The starting design is a 93-residue minibinder that lays a four-stranded sheet against a helix of its target, the polymerase beta nucleotidyltransferase domain-containing protein of Rhodopila globiformis. All structures and binding outcomes here are computed predictions, with no laboratory measurement behind them.

Target sequence: MGSSAELLQRFRRDAERLYPVRLDRAILFGSRARGDAREDSDWDIALFIADFDRGRESRPLNFLCADYRLRGLKVSAIGLPTNRHGVDPGLLKHIDHDGVSL

Starting design: MKGLQIAITSPVGLTKEEAKEIAKEIKKILKKFGIKEKNIEIEIPKGATPKEHDINILIKKKLSEKTRKKLEKELKKFAKSKKDLELDFKSIK

This is the structural model for those sequences.
Amino acid sequence: MGSSAELLQRFRRDAERLYPVRLDRAILFGSRARGDAREDSDWDIALFIADFDRGRESRPLNFLCADYRLRGLKVSAIGLPTNRHGVDPGLLKHIDHDGVSL
Amino acid sequence: MKGLQIAITSPVGLTKEEAKEIAKEIKKILKKFGIKEKNIEIEIPKGATPKEHDINILIKKKLSEKTRKKLEKELKKFAKSKKDLELDFKSIK
Repeated sequence: MGSSAELLQRFRRDAERLYPVRLDRAILFGSRARGDAREDSDWDIALFIADFDRGRESRPLNFLCADYRLRGLKVSAIGLPTNRHGVDPGLLKHIDHDGVSL
Repeated sequence: MKGLQIAITSPVGLTKEEAKEIAKEIKKILKKFGIKEKNIEIEIPKGATPKEHDINILIKKKLSEKTRKKLEKELKKFAKSKKDLELDFKSIK
């Protein structure tokens, strides 16, 4: 069982394998990125994936998150298209303002 | 740890409130199969929009293959009655 930083880097690598060549950026955001998280707070991660189709491609990512939750890292990741089409501007503002590259 | 992962999506989308209601109904089904609340973890992640919330369920209890198949069949029947929910299942070994 590694540190949170080590587990996050493993998560990023596993996500990259799930979407090979397509993963552009992995951004930690929310309270963990701001430094004001509670111990039980989720690790909110935005994955910018080329041509991501949320309806068809989210479930494998959801399983990956659940695998990490079982390991004690409460990952809550969301896949987003790299061109940001159709993404809520409020969500993007939080990612852009608080986000830290993984 | 042994158990079952359930990933639930909707092609028409779910608000957070709708996802919470569906999660409650699924928890009732799980309890009918003898799965205690302490062995059920539910996560509703942030959505790309306010209407695109998924439901992730983790059952932290070993299920016999017979029970798992019966549960999956019951959940698929429930999903067909609700907003065209799509479910995938993954065993935890």

At the center, binder Gln5, Ala7, Asp88 and Lys90 gather around target Phe63. Binder Asp54 and Asn56 hydrogen-bond to target Asn62, while binder Leu58 and Ile92 cover target Leu70. Salt bridges surround this patch: binder Glu52 pairs with target Arg54, binder Glu86 and Asp88 with target Arg59, binder Lys90 with target Asp67, and binder Glu41 with target Arg69. In a loop, binder Ala48 bonds backbone to backbone with the target's own Asp88.

The variant A7I/E43R/K90L ranks far below the start. Binder Ile7 meets target Asn62, whereas alanine lay against Arg59 and Phe63. Binder Arg43 trades an acid near target Asp42 for a base near target Arg69, so like charges still meet, and binder Leu90 gives up the salt bridge to target Asp67. Any of these could contribute, and the start remains the working design.

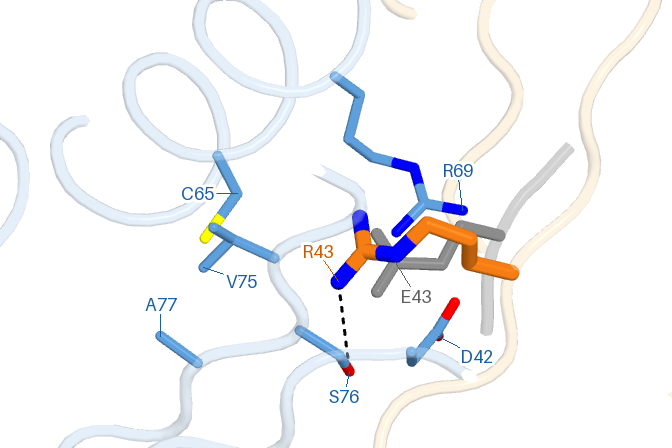
E43R near target Asp42, Arg69 and Ser76, with the old side chain gray, the new one orange and target residues blue. These views use one predicted model apiece and draw its polar contacts as dashes; a bond that most other predictions lack is treated as absent in the text.

With P45K/E52Q/H53G, predicted binding is improved. Binder Pro45 only grazed target Ser76, but the longer lysine reaches target Asn62. Binder Gln52 rests against target Arg54 without the former salt bridge, and position 53 has no lasting contact before or after. The backbone of binder Pro11 gains a hydrogen bond to target Arg54, and binder Ala48 meets target Val87, though binder Lys46 leaves target Phe29. The loops may be better seated, but no edit can be credited alone. All three enter the working design.

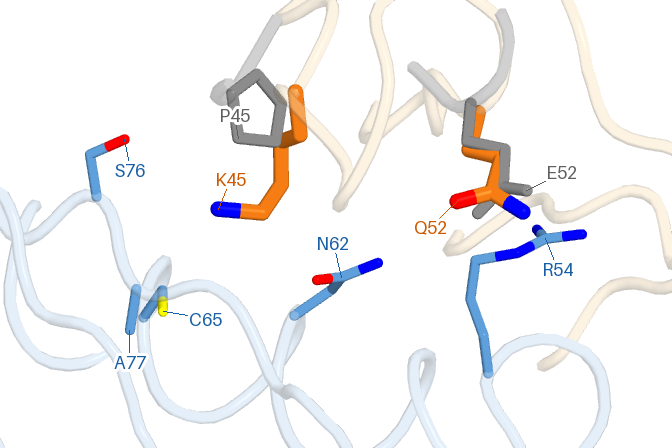
P45K and E52Q, with target Arg54, Asn62, Ser76 and Ala77.

Q5I/A48V is strongly disfavored by the calculation. Binder Ile5 touches target Phe63 and Ala66, but cannot make glutamine's hydrogen bond to target Asp67. Binder Val48 keeps the backbone bond to target Asp88 while its packing shifts from target Val87 to Leu80. The extra nonpolar surface may not repay a lost polar partner or a shifted loop.

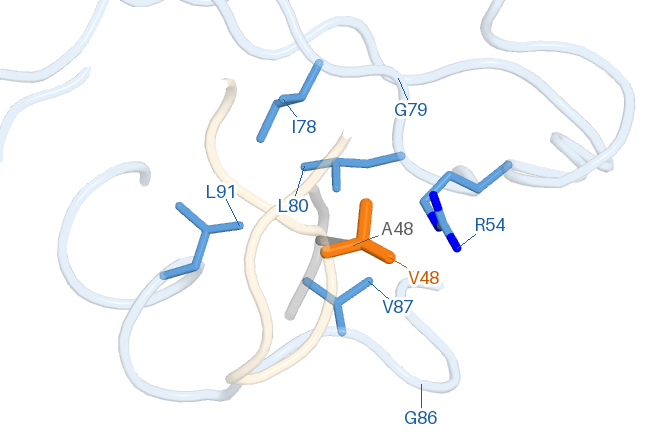
A48V among target Ile78, Leu80, Val87 and Leu91.

S10W makes predicted binding much weaker. Binder Ser10 hydrogen-bonds through its backbone to target Arg54, whereas tryptophan finds no stable partner, and neighboring Pro11 loses its bond to that arginine too. Since the edit stands alone, a reasonable inference is that the bulky ring disturbs how this loop presents its backbone.

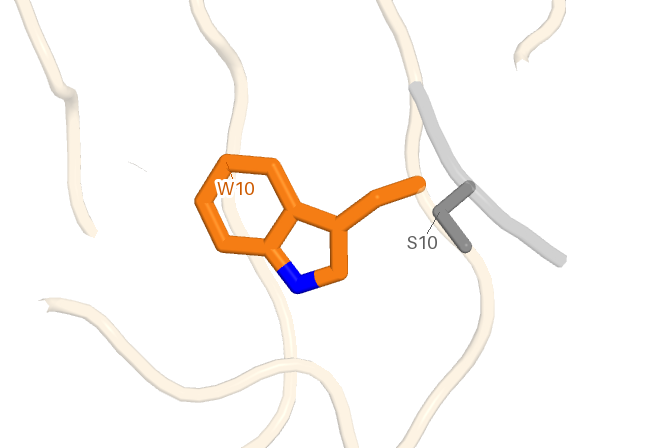
S10W, with the old binder laid onto the new pose and no target residue near enough to draw.

A7E is far inferior by the score, and the binder can no longer be placed reliably on the target. Binder Ala7 fits its methyl group against target Arg59 and Phe63. An acid might seem a good partner for the arginine, but this spot probably lacks the room, or the access to water, that glutamate needs.

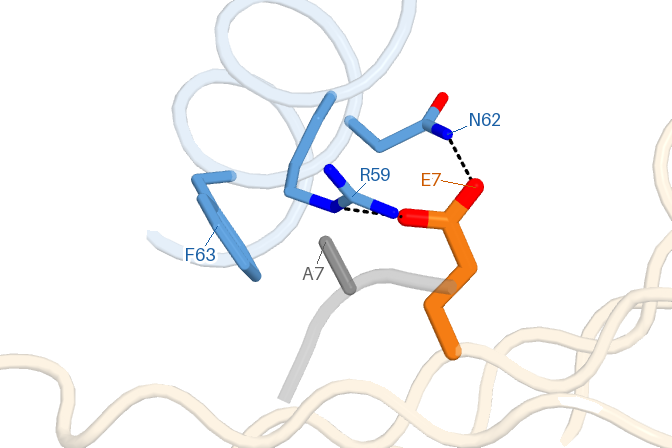
A7E beside target Arg59, Asn62 and Phe63.

For G47S/Q52N, predicted binding is sharply reduced. Binder Gly47 lies at the fringe of target Ile78 and Leu91, and binder Gln52 leans on target Arg54. Serine could restrict a turn that suits glycine, and asparagine has less reach than glutamine, but the modelled complex is too uncertain to confirm either idea.

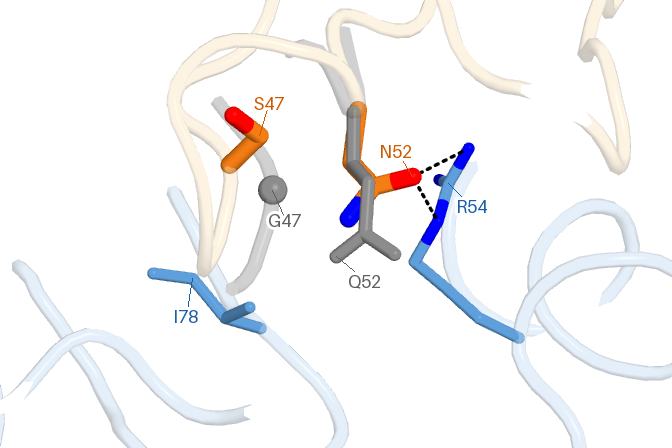
Q52N and G47S, with target Arg54 and Ile78.

I6P/E43K/D54S ranks much lower and yields no dependable arrangement. Binder Ile6 hardly meets target Phe63, but proline there removes a backbone hydrogen-bond donor from a strand. Binder Glu43, which now forms a salt bridge with target Arg69, has its charge reversed, and binder Asp54, a partner of target Asn62, is shortened. Either the fold or the interface could suffer.

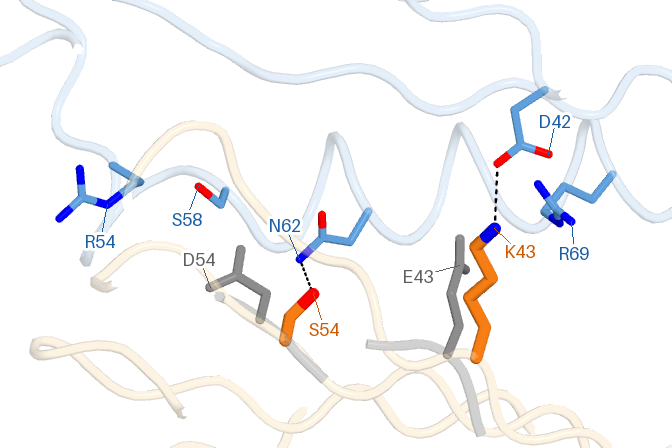
D54S and E43K, with target Asp42, Asn62 and Arg69.

G13E/K45L/K90N is heavily disfavored by the calculation. Binder Gly13 skimmed target Arg54, and glutamate makes no lasting contact, while nearby binder Pro11 loses its bond to that arginine. Binder Leu45 still touches target Asn62 and binder Asn90 still touches target Phe63, but the salt bridge to target Asp67 is gone. The lysines may matter for their charged tips as well as their packing.

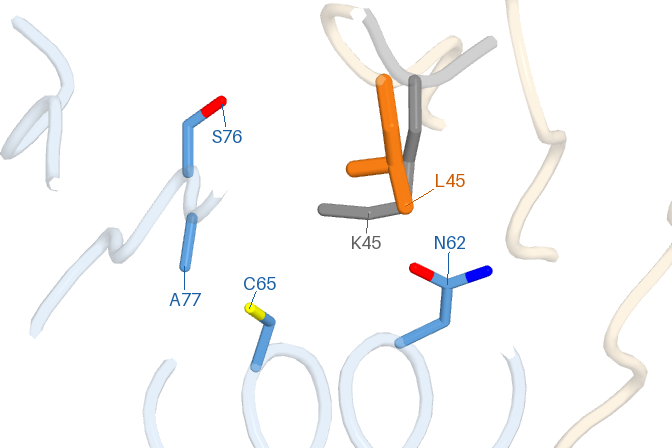
K45L near target Asn62, Cys65, Ser76 and Ala77.

E43A/G47V gives far weaker predicted binding, with the binder's position left in doubt. Alanine removes binder Glu43's means of pairing with target Arg69, and valine puts a branched side chain in place of binder Gly47. Both positions have appeared in unfavorable variants before, always alongside other edits, so their separate costs are unknown.

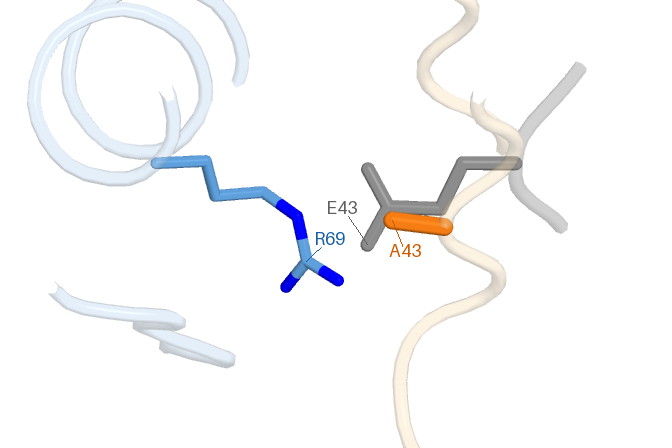
E43A beside target Arg69.

The pair A7L/E86Y ranks far lower, and no trustworthy complex emerges. Tyrosine cannot reproduce binder Glu86's salt bridge to target Arg59, and leucine enlarges binder Ala7, which abuts the same arginine. Taken with the isoleucine and glutamate variants, this suggests that size is a problem at position 7 whatever the polarity.

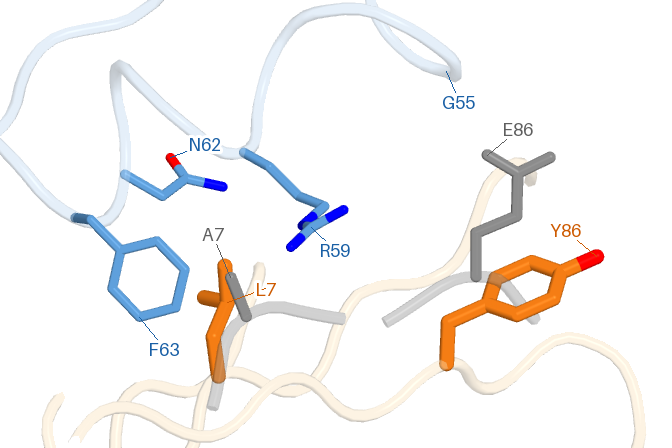
A7L and E86Y, with target Gly55, Arg59 and Phe63.

Under I6Y/L58R, predicted binding is greatly reduced and the docking becomes uncertain. Binder Ile6 and Leu58 only brush target Phe63 and Leu70, respectively, so lost contacts explain little. Tyrosine might disturb the binder's own packing, and arginine brings charge toward a nonpolar spot next to target Arg69.

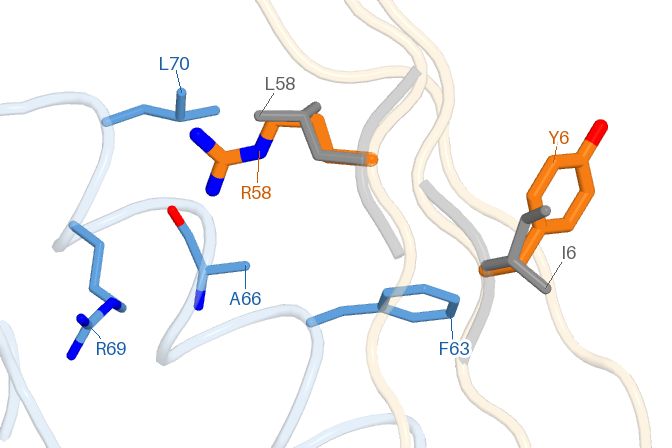
L58R and I6Y, laid onto the earlier design's pose, with target Phe63, Arg69 and Leu70.

N56Q/K90N is inferior by a wide margin in the score. Binder Gln56 packs against target Asn62 and Ala66, which asparagine only lightly contacts in the working design. Binder Asn90 again keeps target Phe63 but loses the salt bridge to target Asp67. That recurring loss is a plausible cause, although crowding by the longer glutamine cannot be excluded.

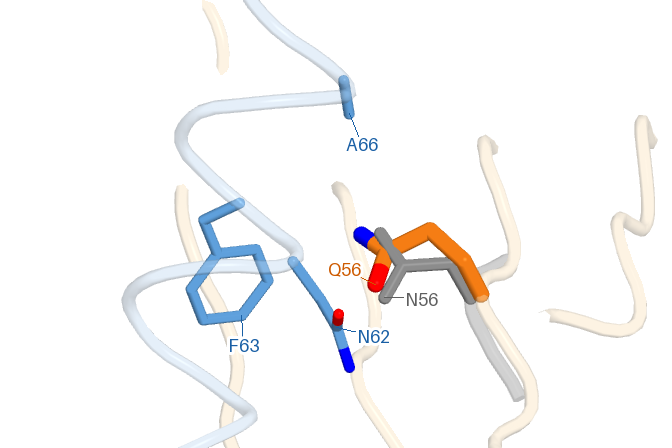
N56Q facing target Asn62, Phe63 and Ala66.

K16E is favored by the calculation and joins the working design. The residue lies in the binder's first helix and has no persistent target contact as either lysine or glutamate, so the contacts do not explain the gain. An effect on the helix, or on overall charge opposite an arginine-rich surface, is conceivable.

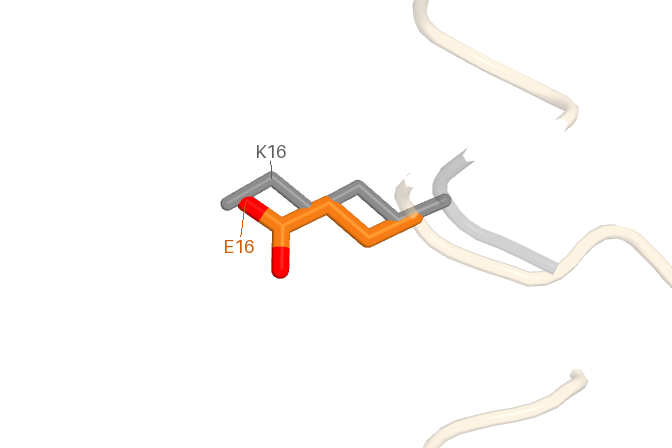
K16E, with no target residue close enough to be shown.

With P11G/P50L/E86D, predicted binding is much weaker. Binder Gly11 loses proline's backbone bond to target Arg54, and binder Leu50 loses proline's packing on target Asp88. The shorter binder Asp86 no longer forms a salt bridge with target Arg59, despite keeping its charge. Both loop stiffness and side-chain reach may be at work.

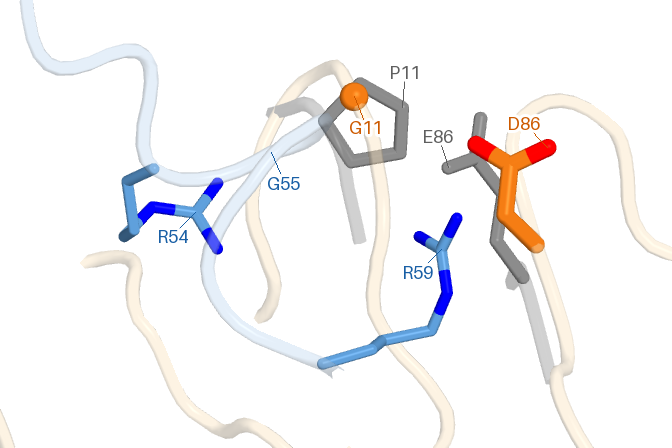
E86D and P11G, with target Arg54, Gly55 and Arg59.

L87F/F89N ranks lower, though less severely than the earlier setbacks. Before and after, these positions in the binder's fourth strand make only glancing contact with target Arg59 and Phe63, respectively. Elsewhere, binder Glu41 loses its salt bridge to target Arg69. The edited residues alternate with target-facing ones and probably point inward, so the cost may lie in the binder's core.

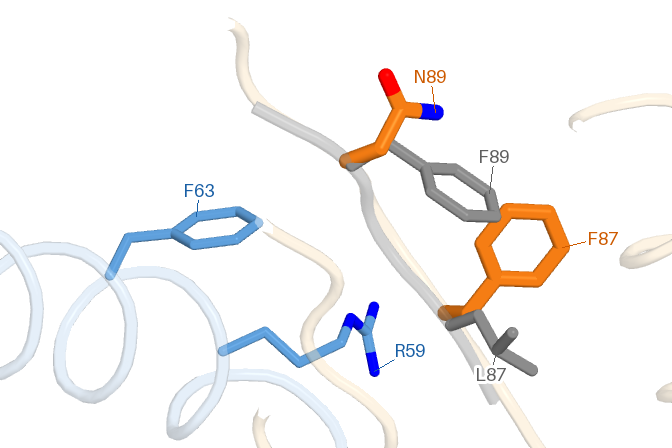
L87F and F89N, with target Arg59 and Phe63.

Q5K/Q52D makes predicted binding stronger, and both edits are carried forward. Binder Lys5 lies along target Phe63 and Ala66 and forms a salt bridge with target Asp67, where glutamine offered a hydrogen bond; binder Lys90 relinquishes its own bridge to that acid. Binder Asp52 keeps the packing on target Arg54 and restores a salt bridge there. Binder Lys45 also comes to hydrogen-bond with target Asn62 and the backbone of target Ala77. Better charge pairing is the likely reason, though the edits are not tested apart.

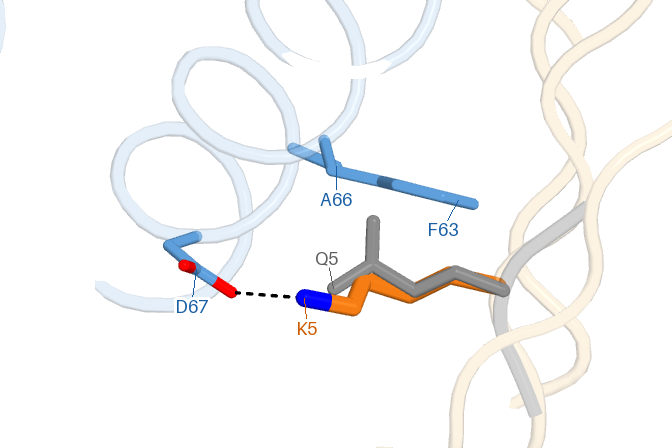
Q5K against target Phe63, Ala66 and Asp67.

I6V/A7E/E86D is strongly disfavored by the calculation, leaving no credible placement of the binder. Valine trims binder Ile6, which scarcely reaches target Phe63, and aspartate again shortens binder Glu86, a partner of target Arg59. Glutamate in place of binder Ala7 was very costly alone and may suffice to explain this result.

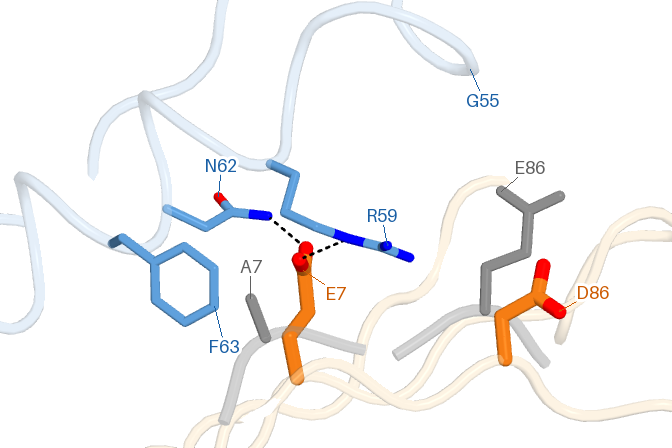
A7E and E86D near target Arg59, Asn62 and Phe63.

K45W/T49Q/L58F ranks far below the working design, and its contacts cannot be read with confidence. Tryptophan removes the slender, amine-tipped side chain with which binder Lys45 links target Asn62 and Ala77, a plausible source of the loss. However, the variant also enlarges binder Thr49, at the edge of target Gly86 and Asp88, and binder Leu58, which now rests on target Leu70.

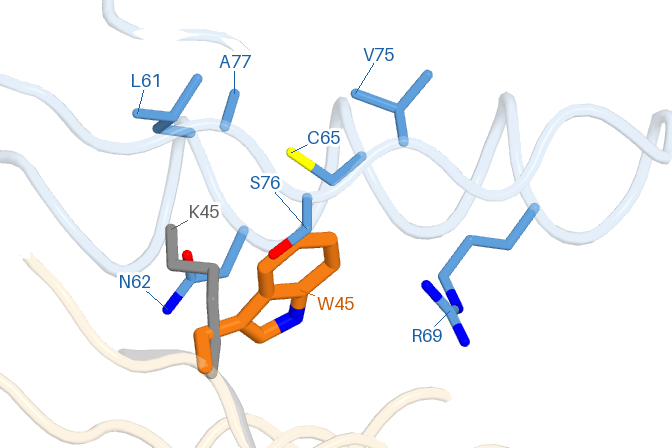
K45W, laid onto the earlier design's pose, with target Asn62, Cys65, Ser76 and Ala77.

For K5Y/S10Y, predicted binding is steeply reduced. Binder Tyr5 spreads over target Asn62, Phe63 and Ala66 but forfeits the salt bridge to Asp67. Binder Tyr10 loses the backbone bond to target Arg54, as tryptophan did, and binder Ala7 and Thr9 lose their packing on target Phe63 and Arg59, respectively. The rings may prop the first strand away from its seat.

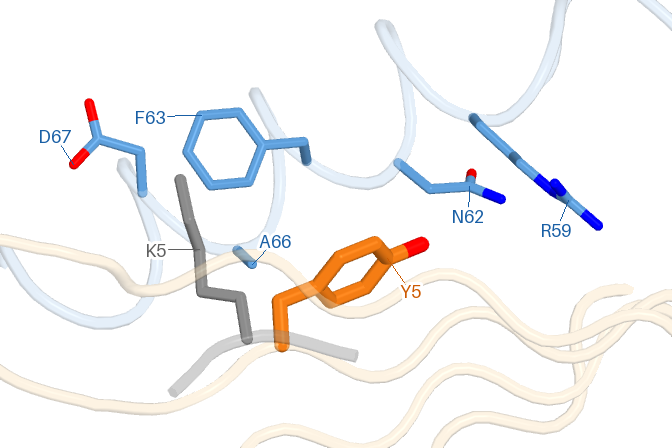
K5Y among target Asn62, Phe63, Ala66 and Asp67.

The best design overall carries Q5K/K16E/P45K/E52D/H53G relative to the start. It ranks far higher than the starting design, and its interface is predicted with confidence.

Final design: MKGLKIAITSPVGLTEEEAKEIAKEIKKILKKFGIKEKNIEIEIKKGATPKDGDINILIKKKLSEKTRKKLEKELKKFAKSKKDLELDFKSIK

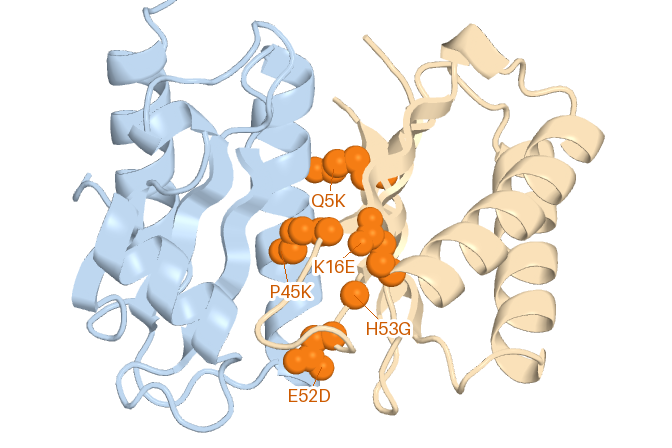
The whole final complex, with the target pale blue, the binder pale orange and side chains that differ from the start as orange spheres.

The predictions favor a binder that fits closely over target Phe63 and answers the charges around it. At the center, they favor a small alanine at binder position 7, with Thr9, Asp88 and Lys90 also packing on the target helix. Binder Lys5 suits its site because its carbon chain covers nonpolar surface while its tip pairs with target Asp67. The target's arginines are met by acids of suitable reach: binder Asp52 for Arg54, binder Glu86 and Asp88 for Arg59, and binder Glu41 and Glu43 for Arg69. Binder Lys45, Asp54 and Asn56 supply polar partners for target Asn62, binder Leu58 and Ile92 give aliphatic cover to target Leu70, and the small binder residues Ser10 and Ala48 offer their backbones for hydrogen bonds.

The clearest things to avoid, each tested alone, are glutamate at binder position 7 and tryptophan at position 10. With less certainty, the combined edits argue against other large residues at those sites, replacing binder Gly47, disturbing strand residues that probably face inward, and trading a salt bridge for extra nonpolar contact.